# Nanobody substitutions against a Trm112 family protein

The target is a Trm112 family protein from Xanthomonadales.

Target sequence: MLNPQLLDILCCPTSKVPLRLLRADELAAVNHALAQQAGDGSTPPAWEAGLVTRDRRTLYRIDAGIPVLLVDAALAVADIARFPEA

Starting nanobody, numbered sequentially like the target: QVKLQESGGGLVQPGGSLRLSCASSVPVSSLMFIGWYRQAPGKQRELVAGINDVGITKYADSVKGRFTISRDDAKNTVFLQMNSLTTEDTAVYYCNALRLPDGDLLQYWGQGTQVTVSS

This is the structural model for those sequences.
């Protein structure tokens, strides 16, 4: 498990914008959007926690306390309906 | 596999200074994070200072203004300049690095170097 104090020093691997932990309302919006994406018959697992870039554009999940900082696994905030205001 | 080797620890009087070094077997610019933790007897290991791959630094509140982390990419080494030392700084200091190969966040530790601040 990653030391939580390090979360605010980590940056997006592509844009290098610093990351922060998703609030509960933001995480709920992400999970609502994920539940809507079952078009191929598979349901993606709900996120237990997540990160967003400080410019509020890009999302990454946290699996078992470990950030998944993969470009291919990232979500765009623009694709999340009703993502809460800052 | 990343190997980290600390050096520069020792015995110093209160008010003194030490400079710790952490040599990395890979380019330090390729590490998402590299920095220092410390562990005093009977206490948990705590973050002291760190620097990420773009040069952003983080310090524990207890060391701000006294300690400075720096990175020498040509030498693959990270330095911790420790000034105005007190007995509360006595601990084993560990180099720590995070690497993100293919999205798997991997953590590496050095073996530690003892810093003792005593009259």
């Amino acid at each position: 498990m990653l030391n939580p104090q390090l979360l605010d020093i980590l940056c997006c691997p592509t844009s290098k914008v610093p990351l922060r932990l998703l609030r509960a309302d933001e995480l709920a919006a992400v999970n609502h959007a994920l539940a809507q994406q079952a078009g191929d018959g598979s349901t993606p697992p709900a996120w237990e926690a997540g990160l967003v870039t400080r410019d509020r554009r890009t999302l990454y999940r946290i699996d078992a306390g470990i950030p998944v900082l993969l470009v291919d696994a990232a979500l765009a905030v623009a694709d999340i309906a009703r993502f809460p205001e800052a | 596999q990343v190997k980290l080797q600390e050096s520069g620890g020792g015995l110093v009087q209160p008010g003194g200074s030490l400079r710790l070094s952490c040599a990395s077997s890979v380019p330090v610019s390729s590490l998402m994070f590299i920095g220092w933790y410390r562990q005093a007897p009977g206490k948990q290991r705590e973050l002291v200072a760190g620097i990420n791959d773009v040069g952003i630094t983080k310090y524990a509140d207890s060391v701000k203004g006294r300690f400075t982390i720096s990175r020498d990419d040509a030498k693959n080494t990270v330095f911790l300049q420790m000034n105005s030392l007190t007995t509360e700084d006595t601990a084993v200091y560990y180099c720590n690095a995070l690497r993100l190969p293919d999205g798997d966040l991997l953590q590496y530790w050095g073996q530690g170097t003892q810093v003792t601040v005593s009259s």

All structures and binding effects here are predictions from computer models, not measurements.

## N52D + V54G

Both substitutions fall in the binder's CDR2. The starting nanobody is our template, the best design so far, and cannot be placed reliably on the target, so neither old residue has known contacts. The variant ranks worse and is dropped. Its placement is also uncertain, leaving no structural explanation.

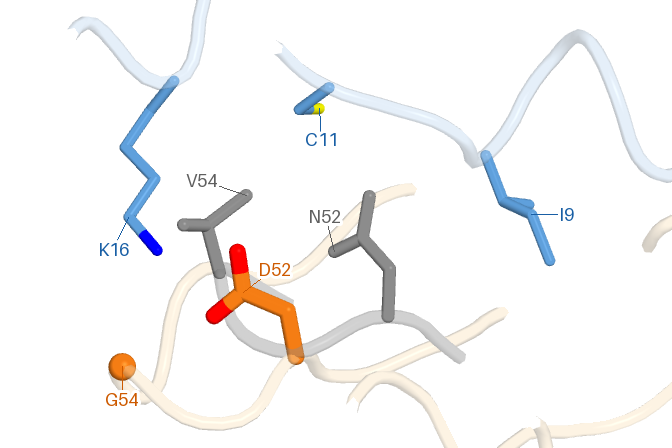
N52D + V54G near target I9, C11 and K16, with old side chains gray, new ones orange and target residues blue. Only one of the repeated predictions is pictured each time, with dashes for its possible hydrogen bonds; the discussion ignores those that don't recur across predictions.

## T57M

A small polar CDR2 residue, with no established contacts, becomes a longer hydrophobic one. Predicted binding is about the same, and the binding mode remains unresolved. The template keeps T57.

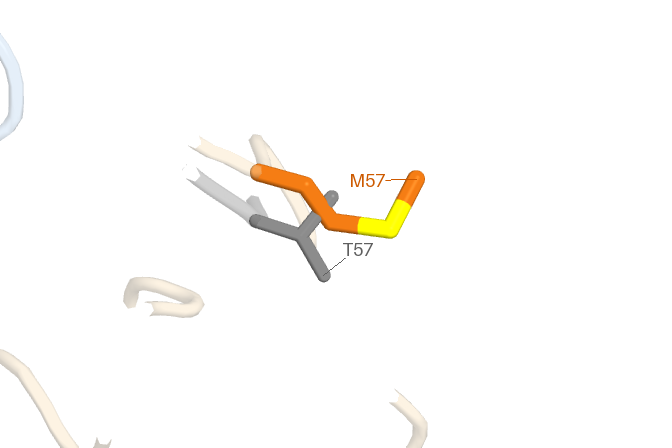
T57M, with no target residue close enough to draw.

## T57M + L105G

T57M returns alongside removal of a CDR3 leucine side chain; neither old residue has an assignable partner. The pair is expected to hurt and is discarded. Since T57M alone changes little, L105G is the likely cause, perhaps through lost hydrophobic surface or a looser loop.

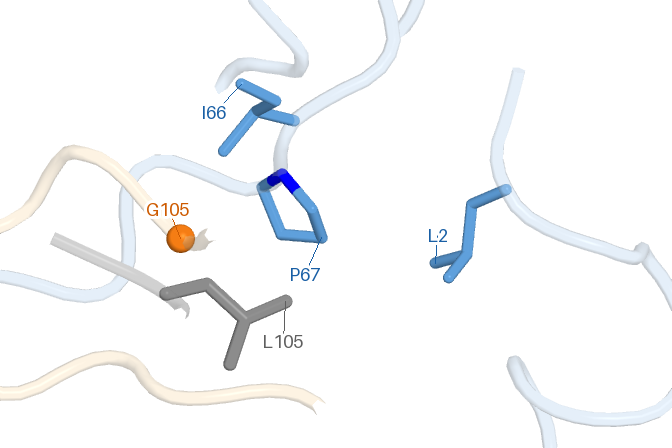
L105G near target L2, I66 and P67.

## N52L

Leucine replaces the CDR2 asparagine, whose contacts are still unknown. This variant ranks lower, so N52 stays. Leucine has similar size but no side-chain hydrogen bonding, which may matter, although the model is too uncertain to tell.

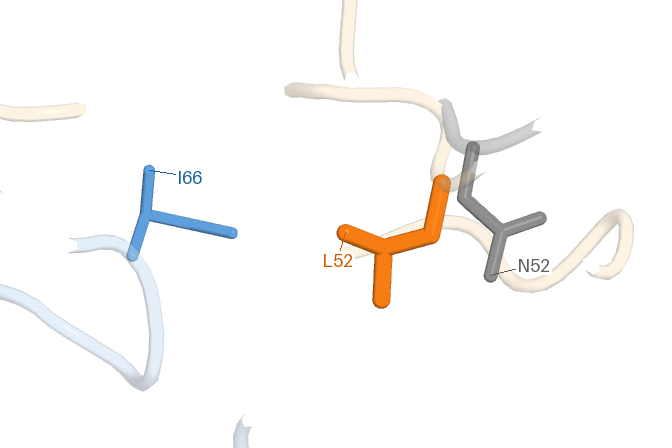
N52L near target I66, with the old binder laid onto the new pose.

## G50T + V54I

Both substitutions add branched bulk to CDR2, at positions without defined contacts. Predicted binding is weaker, and neither is kept. With no dependable arrangement of the two proteins, the cause remains open.

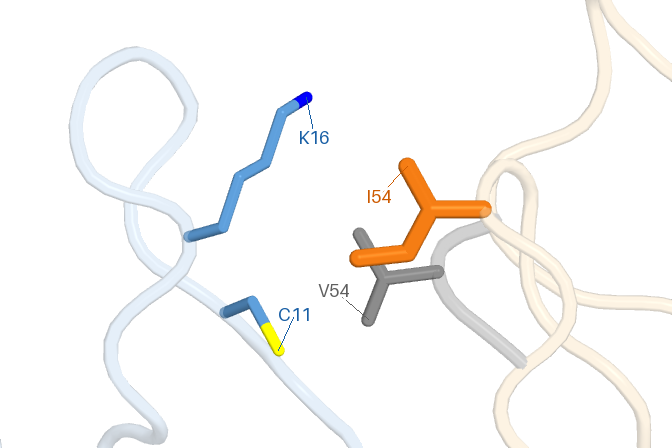
V54I near target C11 and K16.

## P101R

A rigid CDR3 proline, with no identifiable partner, becomes a flexible, positively charged arginine. The variant is predicted to bind more tightly and becomes the template. The complex can now be modelled with some confidence, yet R101 makes no consistent target contact. The benefit may be indirect, perhaps through a different loop shape.

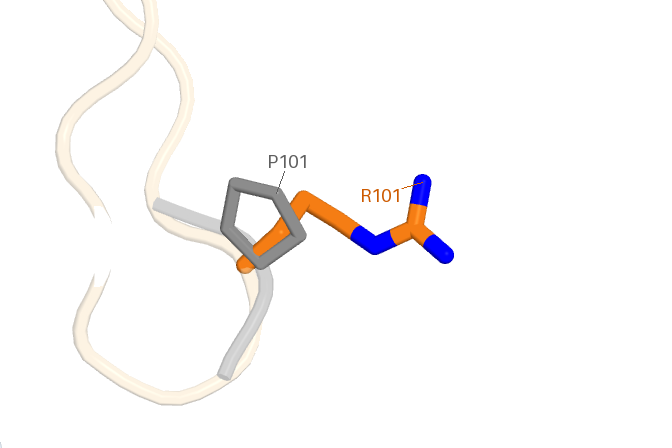
P101R, with no target residue near enough to show.

## K58R

In CDR2, K58 lies against target Q5 and forms a salt bridge with target D8. Arginine preserves the charge, but the variant ranks far worse and is rejected. It also loses its defined placement. The broader guanidinium group may fit poorly where lysine's compact amine meets the target's acid.

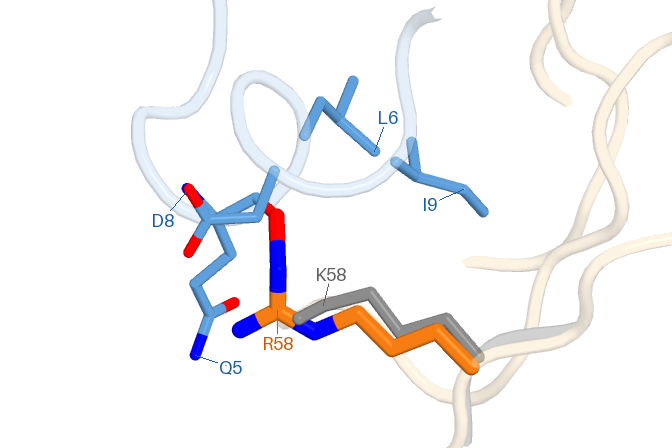
K58R beside target Q5, L6, D8 and I9.

## F33L + D102M

F33 in CDR1 rests on target L6 and I9, while D102 in CDR3 only grazes target L70. Together these substitutions are expected to hurt, so the template stands.

The new residues keep the same partners. Binder L47 and I56 gain contact with target Q5 and I9 respectively, but framework Y37 trades its hydrogen bond to target N3 for simple packing. That lost bond may contribute, though neither substitution can be singled out.

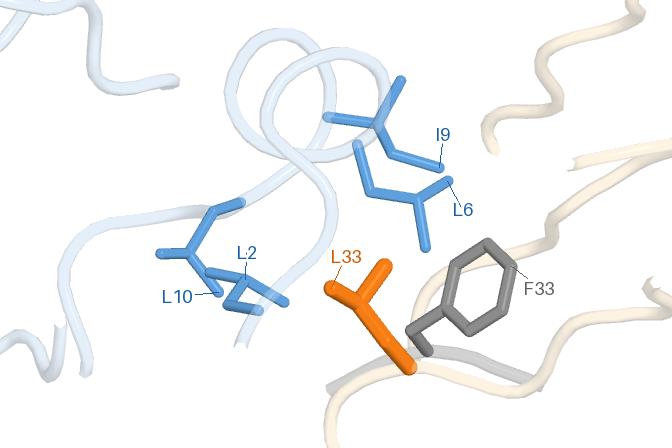
F33L among target L2, L6, I9 and L10.

## V54G + L98F

Binder V54 leans on target K16, and L98 in CDR3 meets target L2. The variant is predicted to bind much more weakly and is set aside. No reliable complex emerges. Removing valine's side chain, or forcing a ring into leucine's space, could each be responsible.

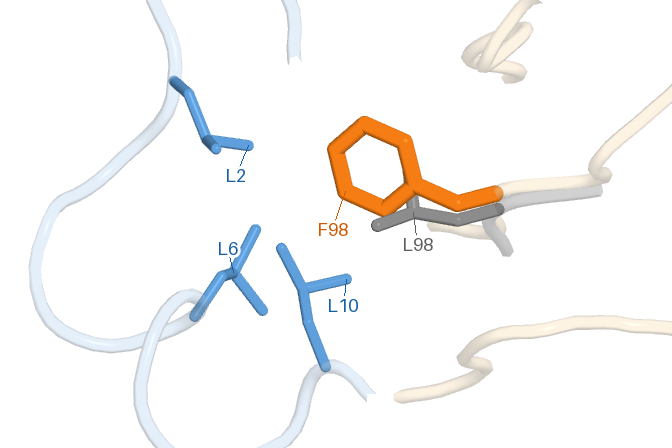
L98F near target L2, L6 and L10.

## R101D

This substitution reverses the charge of binder R101, which has no regular partner on the target. It ranks lower, and arginine stays. Aspartate makes no consistent contact either. Because arginine outranks both proline and aspartate, merely removing proline may not be the whole story; charge or loop preference could matter.

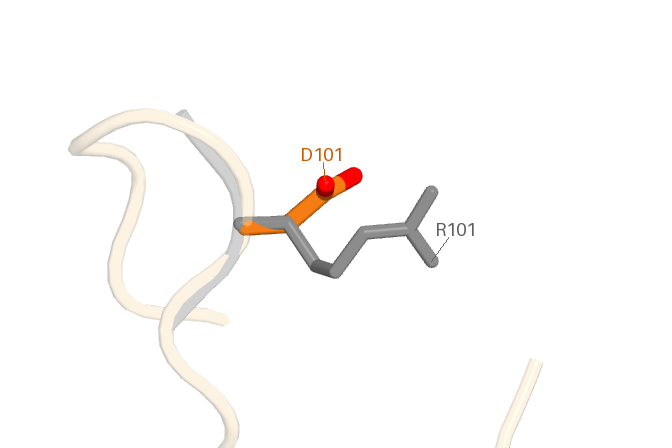
R101D, with no target residue within drawing range.

## V54Y + D102W

Large aromatics replace binder V54, which contacts target K16, and D102, which brushes target L70. Predicted binding is far weaker, so both are discarded. The binder no longer settles in a clear position. Crowding is plausible, but could arise at either site.

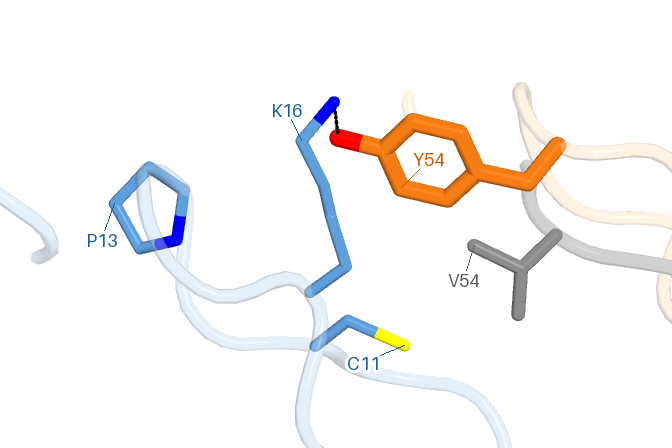
V54Y near target C11, P13 and K16.

## R99L + Q107E

Neither R99 nor Q107, both in CDR3, contacts the target consistently. The pair is expected to help, and both substitutions enter the template. L99 and E107 also lack regular partners, so contacts do not explain the gain. Removing a positive charge and adding a negative one might alter the loop's shape or electrostatics.

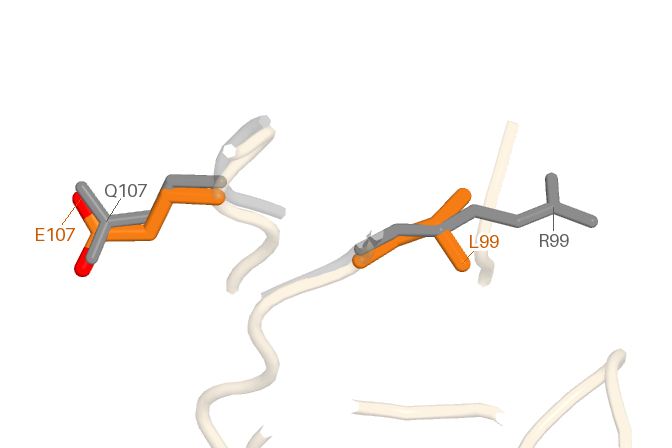
R99L + Q107E, with no target residue close enough to appear.

## K58H + L98V

In this template, K58 lies along target Q5 and I9, hydrogen bonds to the Q5 backbone and pairs with target D8. Binder L98 contacts target L2. The variant ranks worse and is not kept.

H58 retains only the I9 contact, and V98 just skims target L2 and L6. Binder V54 gains target C11, while binder L47 loses target L6. Shorter, mostly uncharged histidine probably cannot supply lysine's polar interactions, though the smaller valine may also contribute.

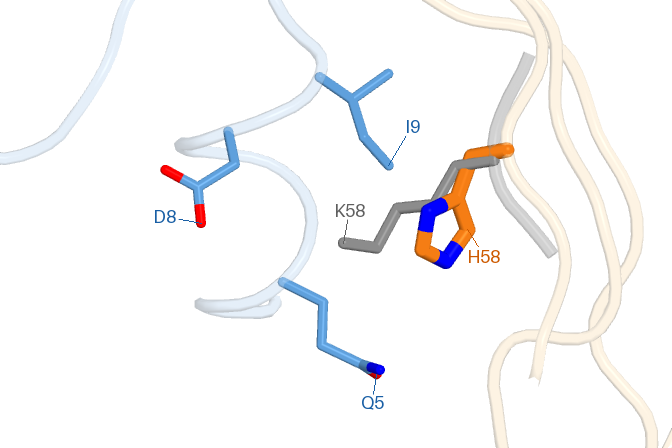
K58H beside target Q5, D8 and I9.

## F33V + G50A

Binder F33 covers target L6 and I9, and G50 makes only slight contact with I9. Predicted binding is essentially unchanged, so the template remains as it is. V33 keeps I9 but loses L6, while A50 lightly touches both. The added methyl group may offset the smaller side chain at 33, although neither change is isolated.

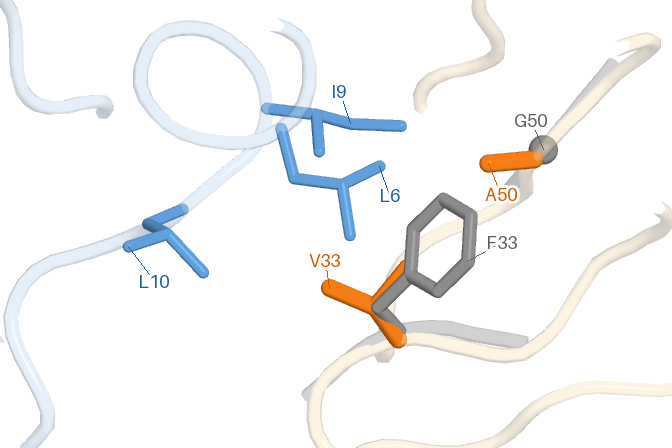
F33V + G50A near target L6, I9 and L10.

## L98S + D102A

Binder L98 sits against target L2, with D102 at the edge of target L70. This variant ranks much lower and is dropped. Its position on the target becomes uncertain. Small, polar serine would be a poor partner for a leucine, but losing the aspartate could also disturb CDR3.

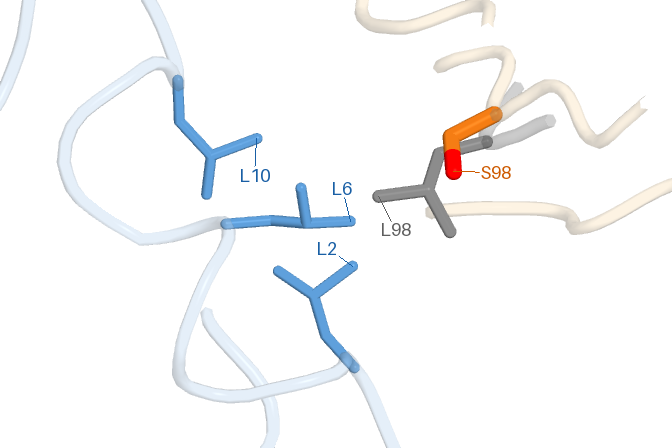
L98S near target L2, L6 and L10.

## F33L + G103A

F33 contacts target L6 and I9, while G103 in CDR3 passes lightly along target P67, V68, L69 and L70. The combination is predicted to bind far more weakly and is rejected.

L33 adds target L10, A103 presses against target L70, and binder I56 gains target I9. However, binder N52 loses its packing with I9, Y37 keeps only packing with target N3, and K58 loses its hydrogen bond to target Q5. Alanine may shift a closely approaching loop, but F33L could share the blame.

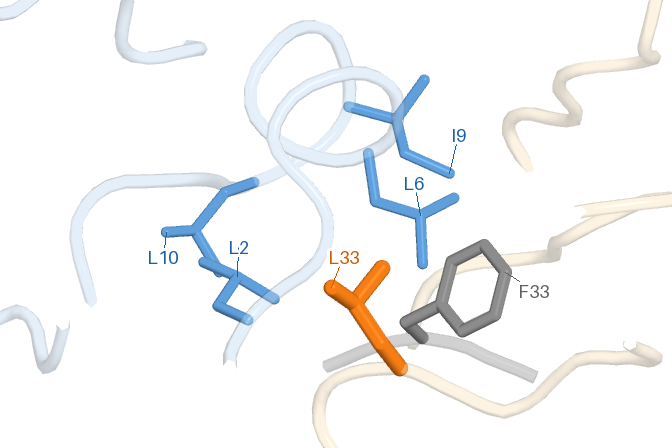
F33L surrounded by target L2, L6, I9 and L10.

## F33P + N52Q

Binder N52 touches target I9 and hydrogen bonds to its backbone; F33 lies over target L6 and I9. The variant ranks far worse, and the template keeps both residues. The model gives no trustworthy arrangement. Proline could distort CDR1, while glutamine's extra length could misplace the hydrogen-bonding amide.

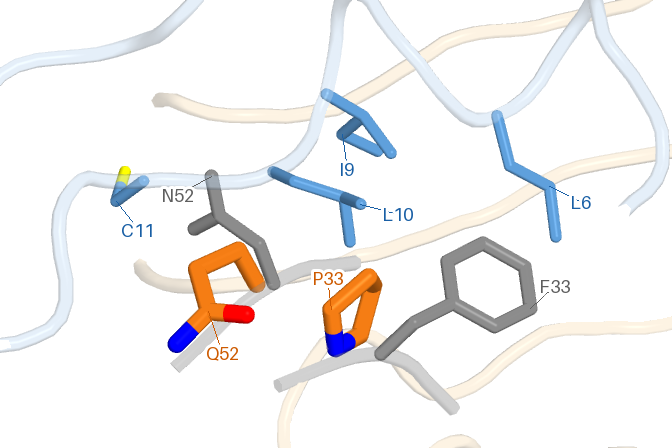
F33P + N52Q near target L6, I9, L10 and C11, with the variant laid onto the earlier design's pose.

## I51L + N96L

I51 in CDR2 grazes target I9, and N96 at the base of CDR3 has no regular target partner. These substitutions are expected to hurt and are not retained. L51 still only grazes I9, L96 brushes target L6, and binder Y37 loses its hydrogen bond to target N3. The marginal new contact probably does not repay that loss.

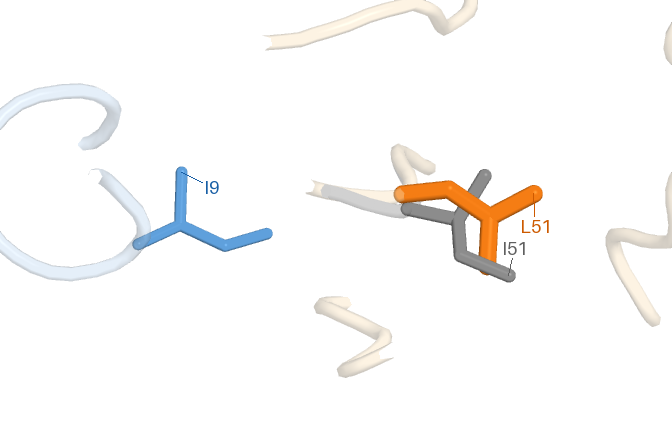
I51L beside target I9.

## G50M + D104Y

Binder G50 only just reaches target I9, and D104 in CDR3 has no consistent contact. Predicted binding is stronger, and both substitutions are carried forward.

M50 nestles against target L6 and I9, while Y104 lies on target I66 and V68. Binder F33 gains target L10, and I56 gains I9. In exchange, N52 loses its packing with I9, K58 its hydrogen bond to target Q5, and L98 its contact with target L2. Covering two hydrophobic patches probably outweighs these losses, though the credit cannot be divided.

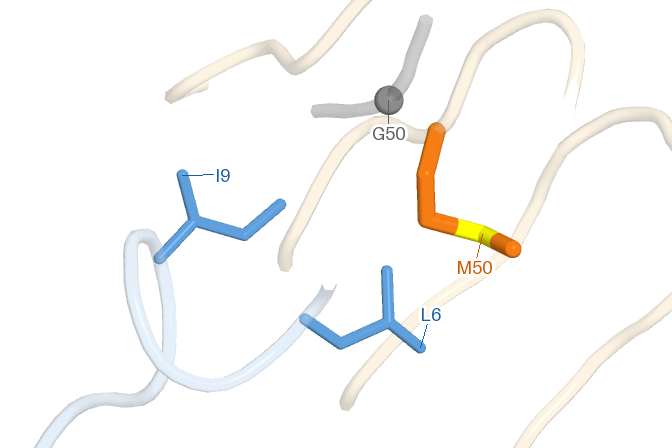
G50M beside target L6 and I9.

## What the target favors

The best design carries G50M + R99L + P101R + D104Y + Q107E. It ranks far better than the start, with a moderately confident predicted interface.

Final sequence: QVKLQESGGGLVQPGGSLRLSCASSVPVSSLMFIGWYRQAPGKQRELVAMINDVGITKYADSVKGRFTISRDDAKNTVFLQMNSLTTEDTAVYYCNALLLRDGYLLEYWGQGTQVTVSS

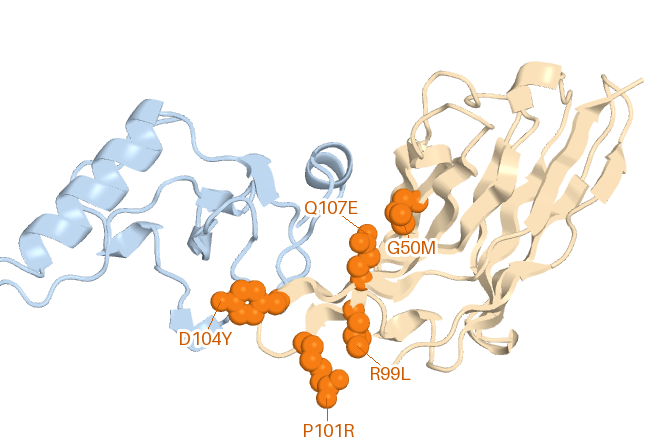
The final complex, with the target pale blue, the binder pale orange and side chains that differ from the start as orange spheres.

The predictions favor hydrophobic cover for the target's helical L6 and I9 and neighboring L10. Binder F33 and M50 meet both helical residues, supported by L47 and I56, while M32 reaches target L10 and P13. CDR3 covers the target's loops with further nonpolar surfaces: L100 on P13 and L69, Y104 on I66 and V68, and L105 on L2. Binder G103 forms a backbone hydrogen bond with target L69.

Around this core, the models favor well-fitted polar groups. Binder K58 pairs with target D8, and D53 with target K16, which V54 also touches. Binder N52 hydrogen bonds to the target's I9 backbone, and Y37 to target N3. Arginine is preferred at binder position 101 despite lacking a steady partner.

The clearest changes to avoid are K58R, N52L and R101D, each ranking lower on its own, and probably L105G. Variants altering binder V54, L98, D102 or G103 also rank lower, but always with a second substitution, so the predictions support keeping those residues more tentatively.